Student: The target is the NYN domain-containing protein from Noccaea caerulescens.

Target sequence: MDSDSDSDNLYQLSDTRVFWDVEDFPVPEDRELKMFYDKVERALKMEGYDGELSIYAYGLEKTPQERVEFHEAEIWFVPETGEKSARLNQILLDMIDFARRHPNYQKKNLLLALKDIPEETTELVSVMQGLIKKGYEVFLAVPDDLPESDLPPSTTATLVWRWKSLFDGDVPLDAGSDSDEDEGSSQKIN

Starting minibinder: MNINKLMRLFIKILILFFFFEGDEESFEEAIEEFRRFVSSNFPDGGDGPFVKYFTDLTERLLQDYKVFDKELDFLEEEEEEEEEEEE

This is the structural model for those sequences.
Amino acid sequence: MDSDSDSDNLYQLSDTRVFWDVEDFPVPEDRELKMFYDKVERALKMEGYDGELSIYAYGLEKTPQERVEFHEAEIWFVPETGEKSARLNQILLDMIDFARRHPNYQKKNLLLALKDIPEETTELVSVMQGLIKKGYEVFLAVPDDLPESDLPPSTTATLVWRWKSLFDGDVPLDAGSDSDEDEGSSQKIN
Amino acid sequence: MNINKLMRLFIKILILFFFFEGDEESFEEAIEEFRRFVSSNFPDGGDGPFVKYFTDLTERLLQDYKVFDKELDFLEEEEEEEEEEEE
């Protein structure tokens, strides 16, 4: 008759890593970077994800002062990732490395705040599909102005936020909506 | 850029290794494409530690894949022998 019968502890311990392309999703004009970690943690906790949060940021080269600002905001800014194509490759490597180091039997989540490259064949979709196949959960941020018809289906991501809502620690889009919408069009990530 | 292409070839190898297990032909083909790219664009180890790092990782993944594949074949053979012994 012990306190270990509470299975919510296992689910509440699932860790989340955010992979954030700062150039795709810049800090909103009227918001401060230093609030982001606490807001994302709140958003995840409200959805039942109480594990450790880590935030990795990728972007164009930053000044030493700017890198300090990321560090003080509890965000790891990954150095020297460069232009978008190189930046995406580094993000994909880091996503796979995260999965490799964290066996699936412990719940792990990836929150992607990044965009694909529309004129290029990249490995982003393949990595996402592989993660989902291996039992990892994938969450997405989408642009604030993305038309509702272009939102990813619930089979692609468990939770989806508009960027500003995520940055404010608010609720995700209604992912519980019926997926039988009769649009018939293909779904694109961001 | 040659470095960015090298990373993309390595990512393809990782995808096949970690997510699409059992597609040995595709995995070996991806390894060969990586090797050809390195030999053609970085002769004599021209880009030092970076190229060596990914090359070493690629070769280690290949060795790990071969060990895993042999273990799987062994287990499948044991299962077939046990089924035959039931008869």
């Amino acid at each position: 008759m012990d306190s270990d019968s509470d299975s919510d502890n296992l689910y509440q311990l699932s860790d989340t890593r955010v992979f954030w392309d700062v150039e795709d999703f810049p800090v909103p004009e009227d918001r401060e970077l230093k609030m982001f970690y606490d807001k994302v943690e709140r958003a995840l906790k409200m959805e039942g994800y109480d594990g450790e949060l880590s935030i990795y940021a990728y972007g164009l080269e930053k000044t030493p002062q700017e890198r300090v600002e990321f560090h003080e905001a509890e965000i790891w800014f990954v150095p020297e990732t460069g232009e978008k194509s190189a930046r995406l490759n580094q993000i994909l490597l880091d996503m796979i490395d995260f999965a490799r180091r964290h066996p699936n039997y412990q719940k792990k989540n990836l929150l992607l705040a990044l965009k694909d490259i529309p004129e290029e064949t990249t490995e982003l979709v393949s990595v996402m599909q592989g993660l989902i196949k291996k039992g990892y959960e994938v969450f997405l941020a989408v642009p604030d102005d993305l038309p509702e018809s272009d939102l990813p289906p619930s089979t692609t991501a468990t939770l989806v936020w508009r960027w500003k809502s995520l940055f404010d620690g608010d609720v995700p889009l209604d992912a519980g909506s019926d997926s039988d919408e009769d649009e018939g069009s293909s779904q694109k990530i961001n | 850029m040659n470095i960015n292409k090298l990373m993309r070839l390595f990512i393809k190898i990782l995808i096949l290794f970690f997510f699409f297990e059992g597609d040995e032909e595709s995995f070996e083909e991806a390894i060969e494409e990586f090797r050809r790219f390195v030999s053609s664009n970085f002769p004599d180890g021209g880009d030092g530690p970076f190229v060596k790092y990914f090359t070493d990782l690629t070769e280690r993944l290949l060795q790990d894949y071969k060990v895993f594949d042999k273990e799987l074949d062994f287990l499948e053979e044991e299962e077939e022998e046990e089924e035959e012994e039931e008869e």

All structures and binding effects here are computational predictions, not experimental measurements.

The first step makes the binder swaps M7Q and L14A. In helix 1, M7 rests against target N89, and L14 against target I96. What happens?

Tutor: The pair is computed to be unfavorable, so the starting design remains our baseline. Q7 touches target N89 and L93, A14 still reaches I96, and binder E21 gains a salt bridge to target K133. Lost hydrophobic bulk may matter, but neither swap is isolated.

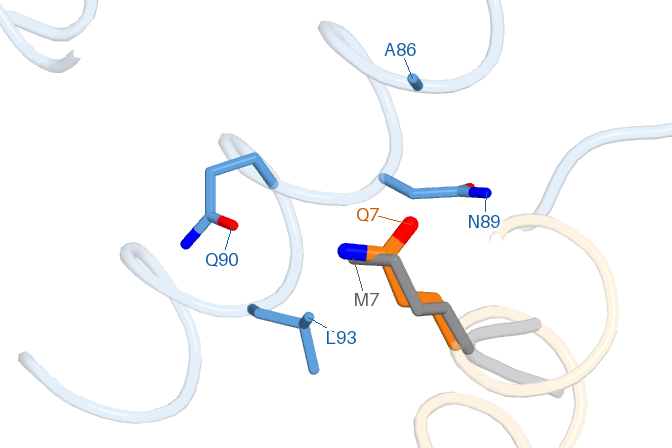
M7Q near target A86, N89, Q90 and L93, with the old side chain gray, the new one orange and target residues blue. In every panel, a dashed line is a polar contact in that particular model; some don't hold up in repeat predictions, and the text doesn't count them.

Student: What about I11L with L57F? I11 nestles among target N89, L92, L93 and E123, while L57, in helix 3, has no regular partner.

Tutor: Predicted affinity decreases sharply. L11 keeps the same neighbors, F57 grazes target R100, and binder N4 loses a backbone hydrogen bond to target N89. These modest changes don't readily explain so large a drop.

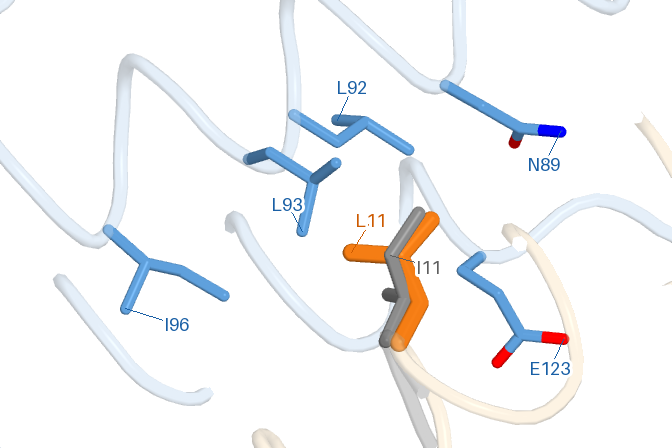
I11L among target N89, L92, L93, I96 and E123.

Student: And N4Y, I11W, F18Y and F19W? N4 hydrogen-bonds to target S85 and N89, and I11 sits as before. F18 covers target I96 and R100, and F19 meets I96, G130, L131 and K134.

Tutor: That comes out far behind in the prediction, with no reliable placement on the target. Every swap enlarges an interface side chain, so crowding is plausible.

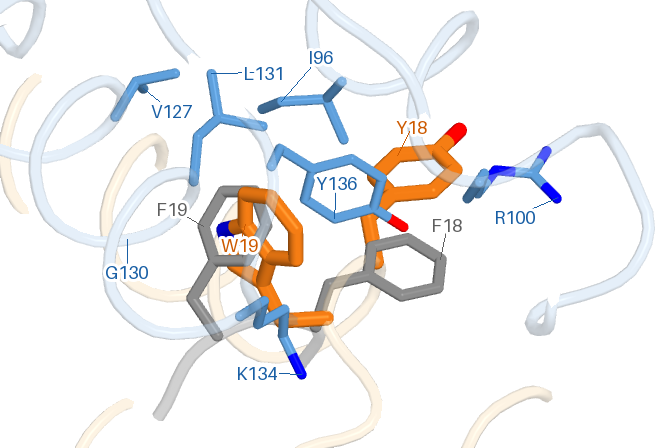
F19W and F18Y near target I96, R100, L131 and K134.

Student: Next come I3R, M7R, I11L and L61V. M7 and I11 both lean on target N89; I3 and L61 have no lasting contacts.

Tutor: Predicted affinity increases, and all four swaps enter the baseline. R7 forms a salt bridge with target E80, hydrogen-bonds to Q90 and lies along N89 and L93. Arginine may suit this spot because its long stem packs while its charged tip reaches polar partners. L11 keeps its neighbors, and binder F18 adds target A99 and K134, though N4 again loses its backbone bond. No single swap can claim the gain.

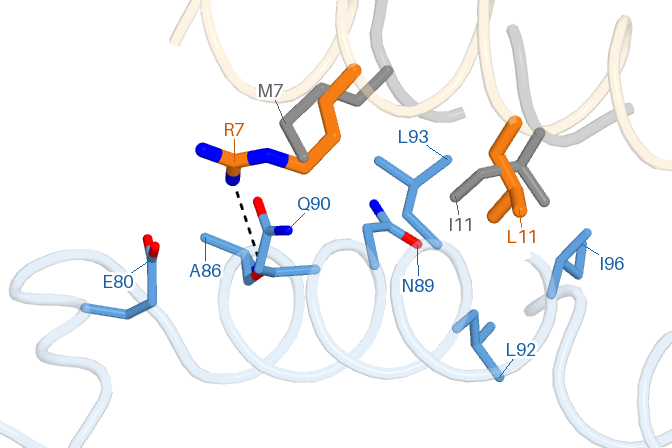
I11L and M7R near target E80, N89, Q90, L92 and L93.

Student: How do F10A and L11D fare? F10 touches target L93, and L11 touches N89, L92, L93 and E123.

Tutor: They are expected to hurt badly, and the model finds no trustworthy pose. Aspartate would put a negative charge beside the target's leucines and acidic E123, while alanine removes an aromatic ring. Either could be costly.

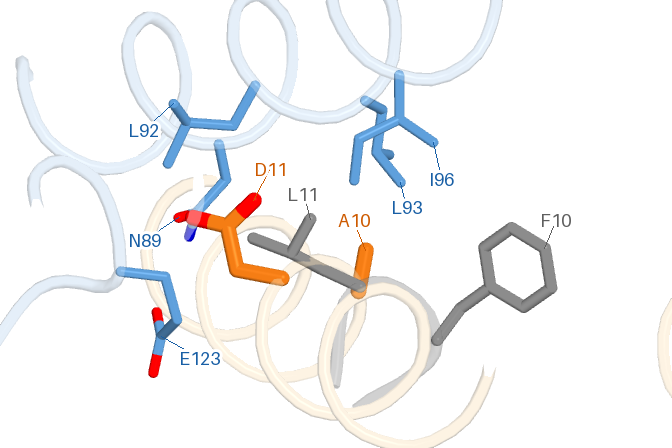
L11D and F10A, laid onto the earlier design's pose, near target L92, L93 and E123.

Student: Consider N4D, R8K, L11Y and F18L. N4 bonds to target S85 and N89, and R8 to target E123 and the T121 backbone. L11 sits against target L92 and L93, and F18 spans target I96, A99, R100, K134 and Y136.

Tutor: This step is computed to be strongly unfavorable. The binder's placement is uncertain, so new contacts can't be read. Altering polar anchors and hydrophobic shapes together may disturb too much.

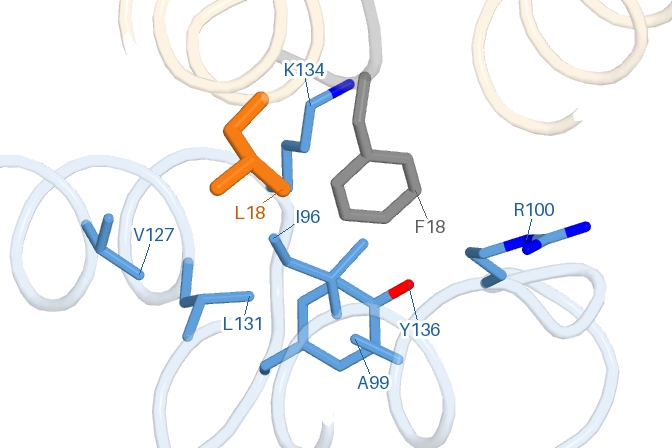
F18L near target I96, A99, R100, K134 and Y136.

Student: What of L57F and R60S in helix 3? Neither old residue consistently touches the target.

Tutor: The design comes out far behind in the prediction. F57 now presses against target R100, and S60 has no partner. An added contact is evidently no guarantee of improvement, and the cause is unclear.

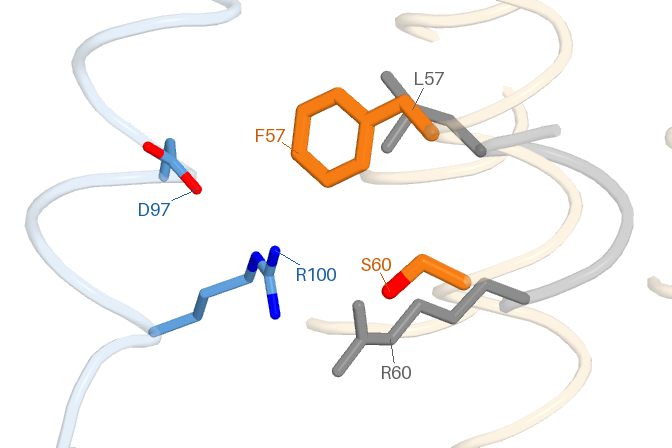
L57F and R60S near target D97 and R100.

Student: And N4T, R7Y and R8Y? N4 bonds to target S85 and N89, R7 to target E80 and Q90, and R8 to target T121 and E123.

Tutor: Predicted affinity decreases steeply. T4 touches only target A86, Y7 skims its surroundings, and Y8 rests on target E123. The hydrogen bonds and salt bridges at these positions disappear, which probably accounts for the loss.

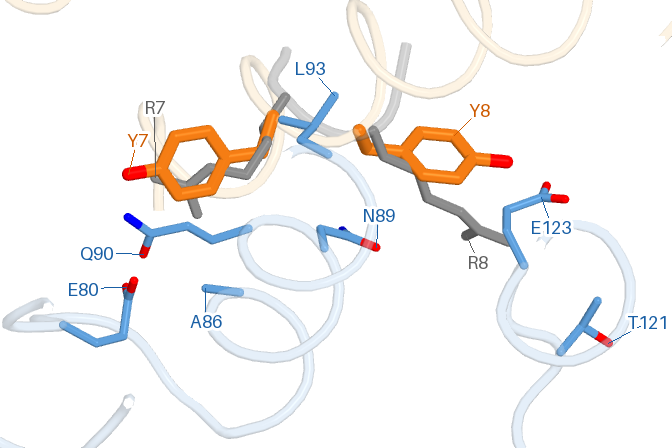
R7Y and R8Y near target E80, Q90, T121 and E123.

Student: Now L11I, K12N, L14A and F18L. L11 touches target L92 and L93, K12 brushes target E123, and L14 and F18 share target I96.

Tutor: Together they are expected to hurt greatly. The binder shifts, I11 adds target I96, N12 hydrogen-bonds to target E123, and A14 keeps its partner. But L18 retains only target R100, binder F19 loses target K134, and binder R60 nears the like-charged target R101. Losing the ring's broad coverage is a likely contributor.

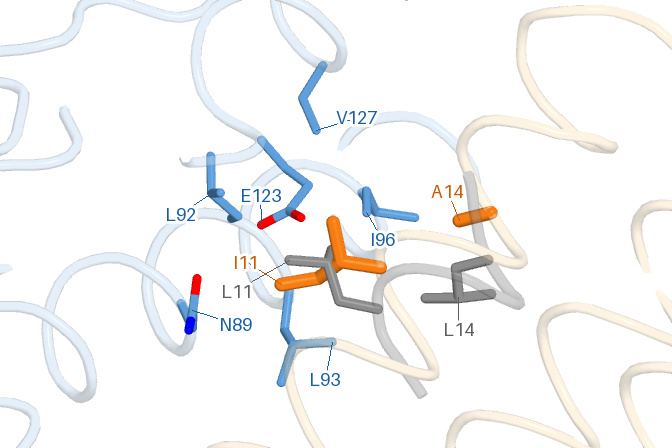
L11I and L14A near target L92, L93, I96 and E123.

Student: What do M1S and E21P do? Both are loop positions without steady contacts in this baseline.

Tutor: They come out ahead in the prediction and join the baseline. S1 just brushes target E83, P21 has no partner, and binder R8 loses its packing against target E123. The contacts don't explain the gain, though proline might stiffen its loop.

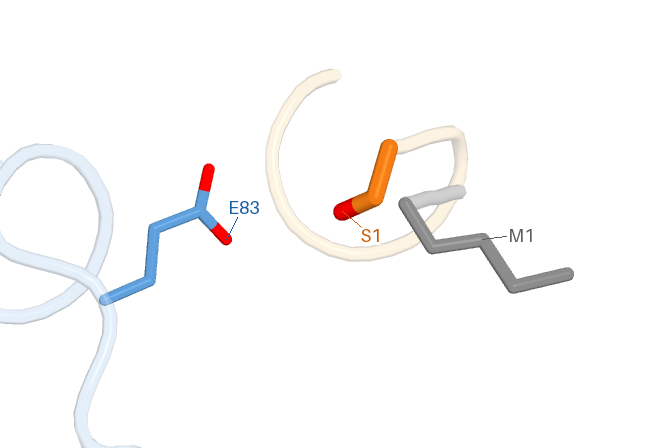
M1S near target E83.

Student: Then I15K, I31V, E59N and R60G? I15 lies against target E123 and V127; the others, in helices 2 and 3, lack regular partners.

Tutor: Predicted affinity is about unchanged, so the baseline stays. K15 makes a salt bridge with target E123, hydrogen-bonds to S126 and still touches V127. However, binder R8 loses its bonds to target T121 and E123, and binder F19 loses target V127. The lysine may simply take over the arginine's partner.

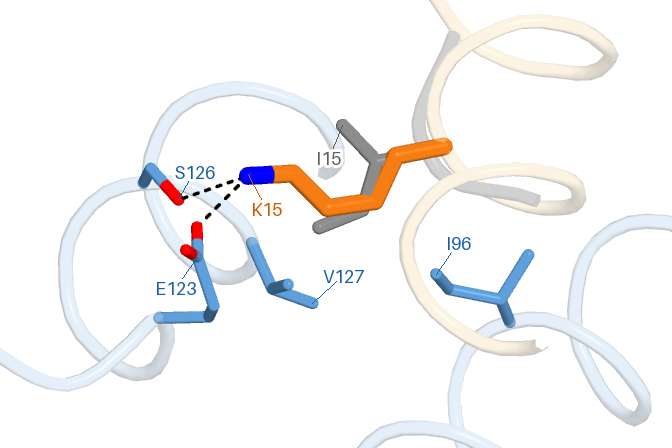
I15K near target I96, E123, S126 and V127.

Student: How about L14T, Y53K and D69L? L14 currently touches target I96 and R100, while Y53 and D69, in helix 3, make no stable contact.

Tutor: The combination is computed to be favorable and becomes the baseline. T14 only grazes target L93 and I96, and K53 and L69 gain no partners. A large side chain at position 14 thus seems dispensable, although the contacts leave the improvement unexplained.

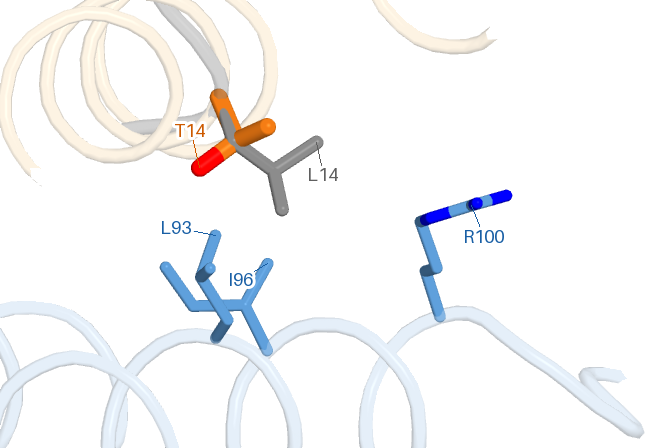
L14T near target L93, I96 and R100.

Student: What if L57F and R60S go onto this baseline? L57 and R60 still lack target partners.

Tutor: Predicted affinity decreases. Neither new residue steadily touches the target, so the cost may lie within the binder, perhaps because serine supports a helix less well than arginine.

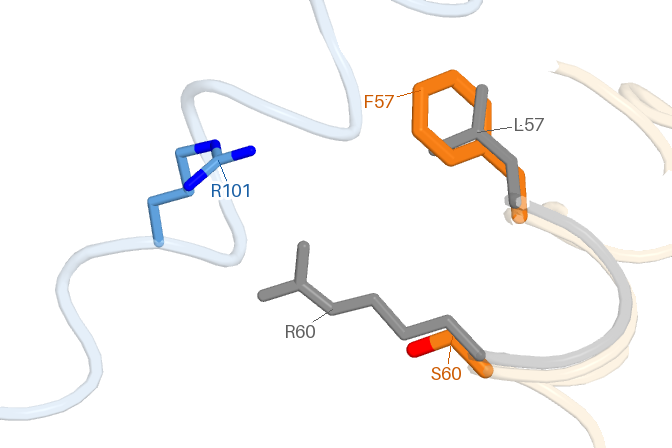
R60S and L57F near target R101.

Student: And that pair plus I15K, where I15 touches target E123 and V127?

Tutor: It also comes out behind in the prediction. K15 again bonds to target E123 and S126, while F57 and S60 have no partners. Binder R3 replaces R7 in the salt bridge to target E80, binder D64 pairs with target R100, and binder R8 loses target T121. The new charge pairs apparently don't offset the helix 3 swaps.

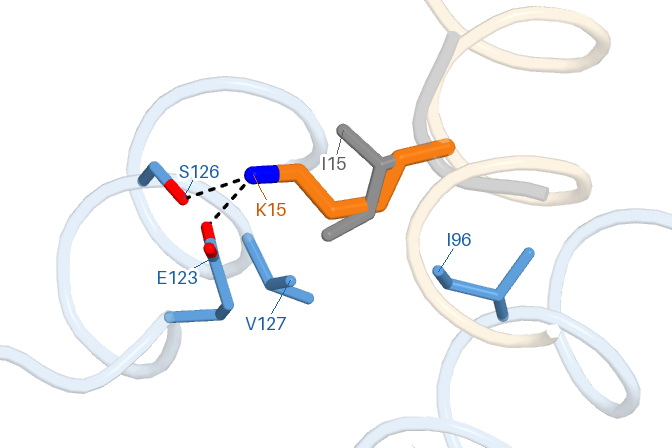
I15K beside target E123, S126 and V127.

Student: What about G48D with L57F, both at helix 3 positions without regular contacts?

Tutor: They come out level in the prediction, and the baseline is kept. Neither gains a partner, though binder R8 now touches target N89. So F57 can be tolerated in some company.

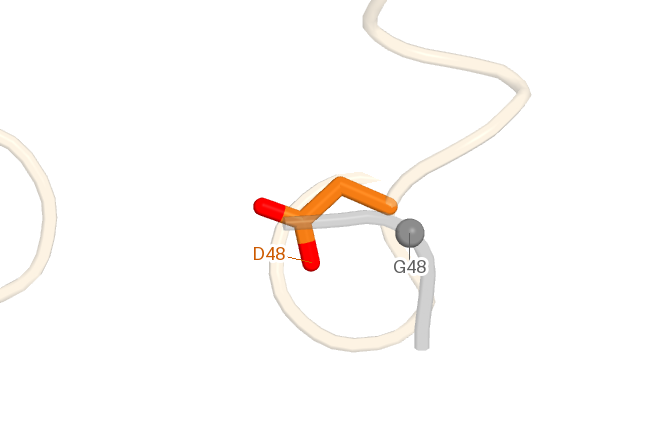
G48D, with no target residue close enough to be drawn.

Student: And T14V, I15K and L57F? T14 grazes target L93 and I96, I15 meets target E123 and V127, and L57 has no partner.

Tutor: These are computed to be strongly unfavorable, and no dependable pose emerges. K15 and F57 each appeared in a neutral step, so valine or the combination may be responsible, but there are no contacts to judge by.

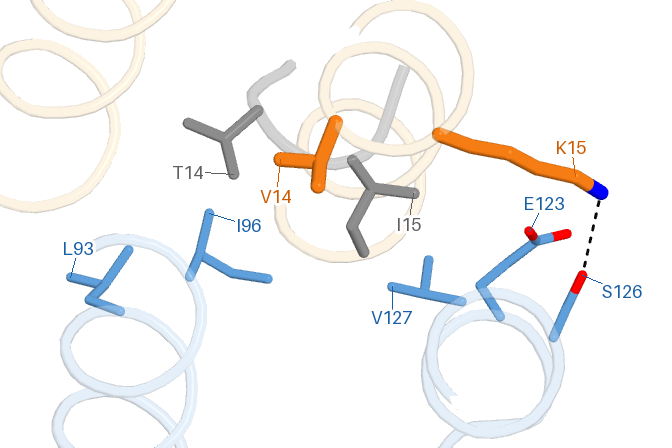
I15K and T14V near target L93, I96, E123 and V127.

Student: Which design is best overall?

Tutor: The one carrying M1S, I3R, M7R, I11L, L14T, E21P, Y53K, L61V and D69L. It comes out far ahead of the start in the prediction, with a confidently modelled interface.

Final sequence: SNRNKLRRLFLKITILFFFFPGDEESFEEAIEEFRRFVSSNFPDGGDGPFVKKFTDLTERVLQDYKVFLKELDFLEEEEEEEEEEEE

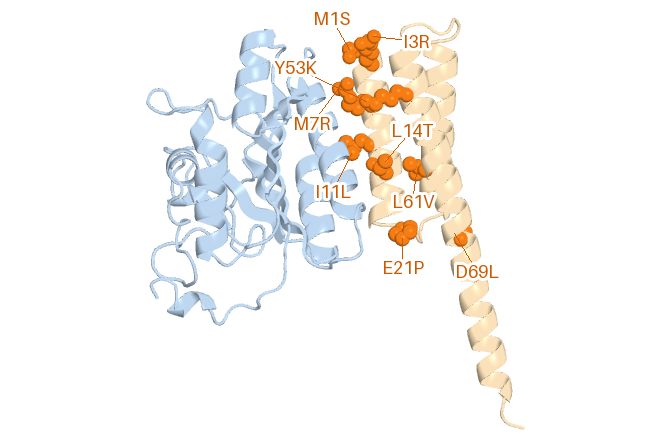
The final complex, with the target pale blue, the binder pale orange and side chains that differ from the start as orange spheres.

Student: So what does this target want from a binder?

Tutor: The predictions favor a hydrophobic stripe along helix 1. Binder F10 covers target L93, L11 fits against target L92 and L93, and I15 meets target V127, while binder F18 and F19 spread their rings over the target surface around I96 and K134.

They also favor polar anchors beside that stripe: asparagine at 4 for target S85 and N89, arginine at 7 for target E80 and Q90, and arginine at 8 for target T121 and E123. Threonine suffices at 14, and lysine at 15 shows no net predicted benefit.

They disfavor combinations that put an acid or a bulky ring at 11, shrink F18, strip the polar anchors, or pair L57F with R60S. Because the swaps come in groups, each single-position preference remains an inference.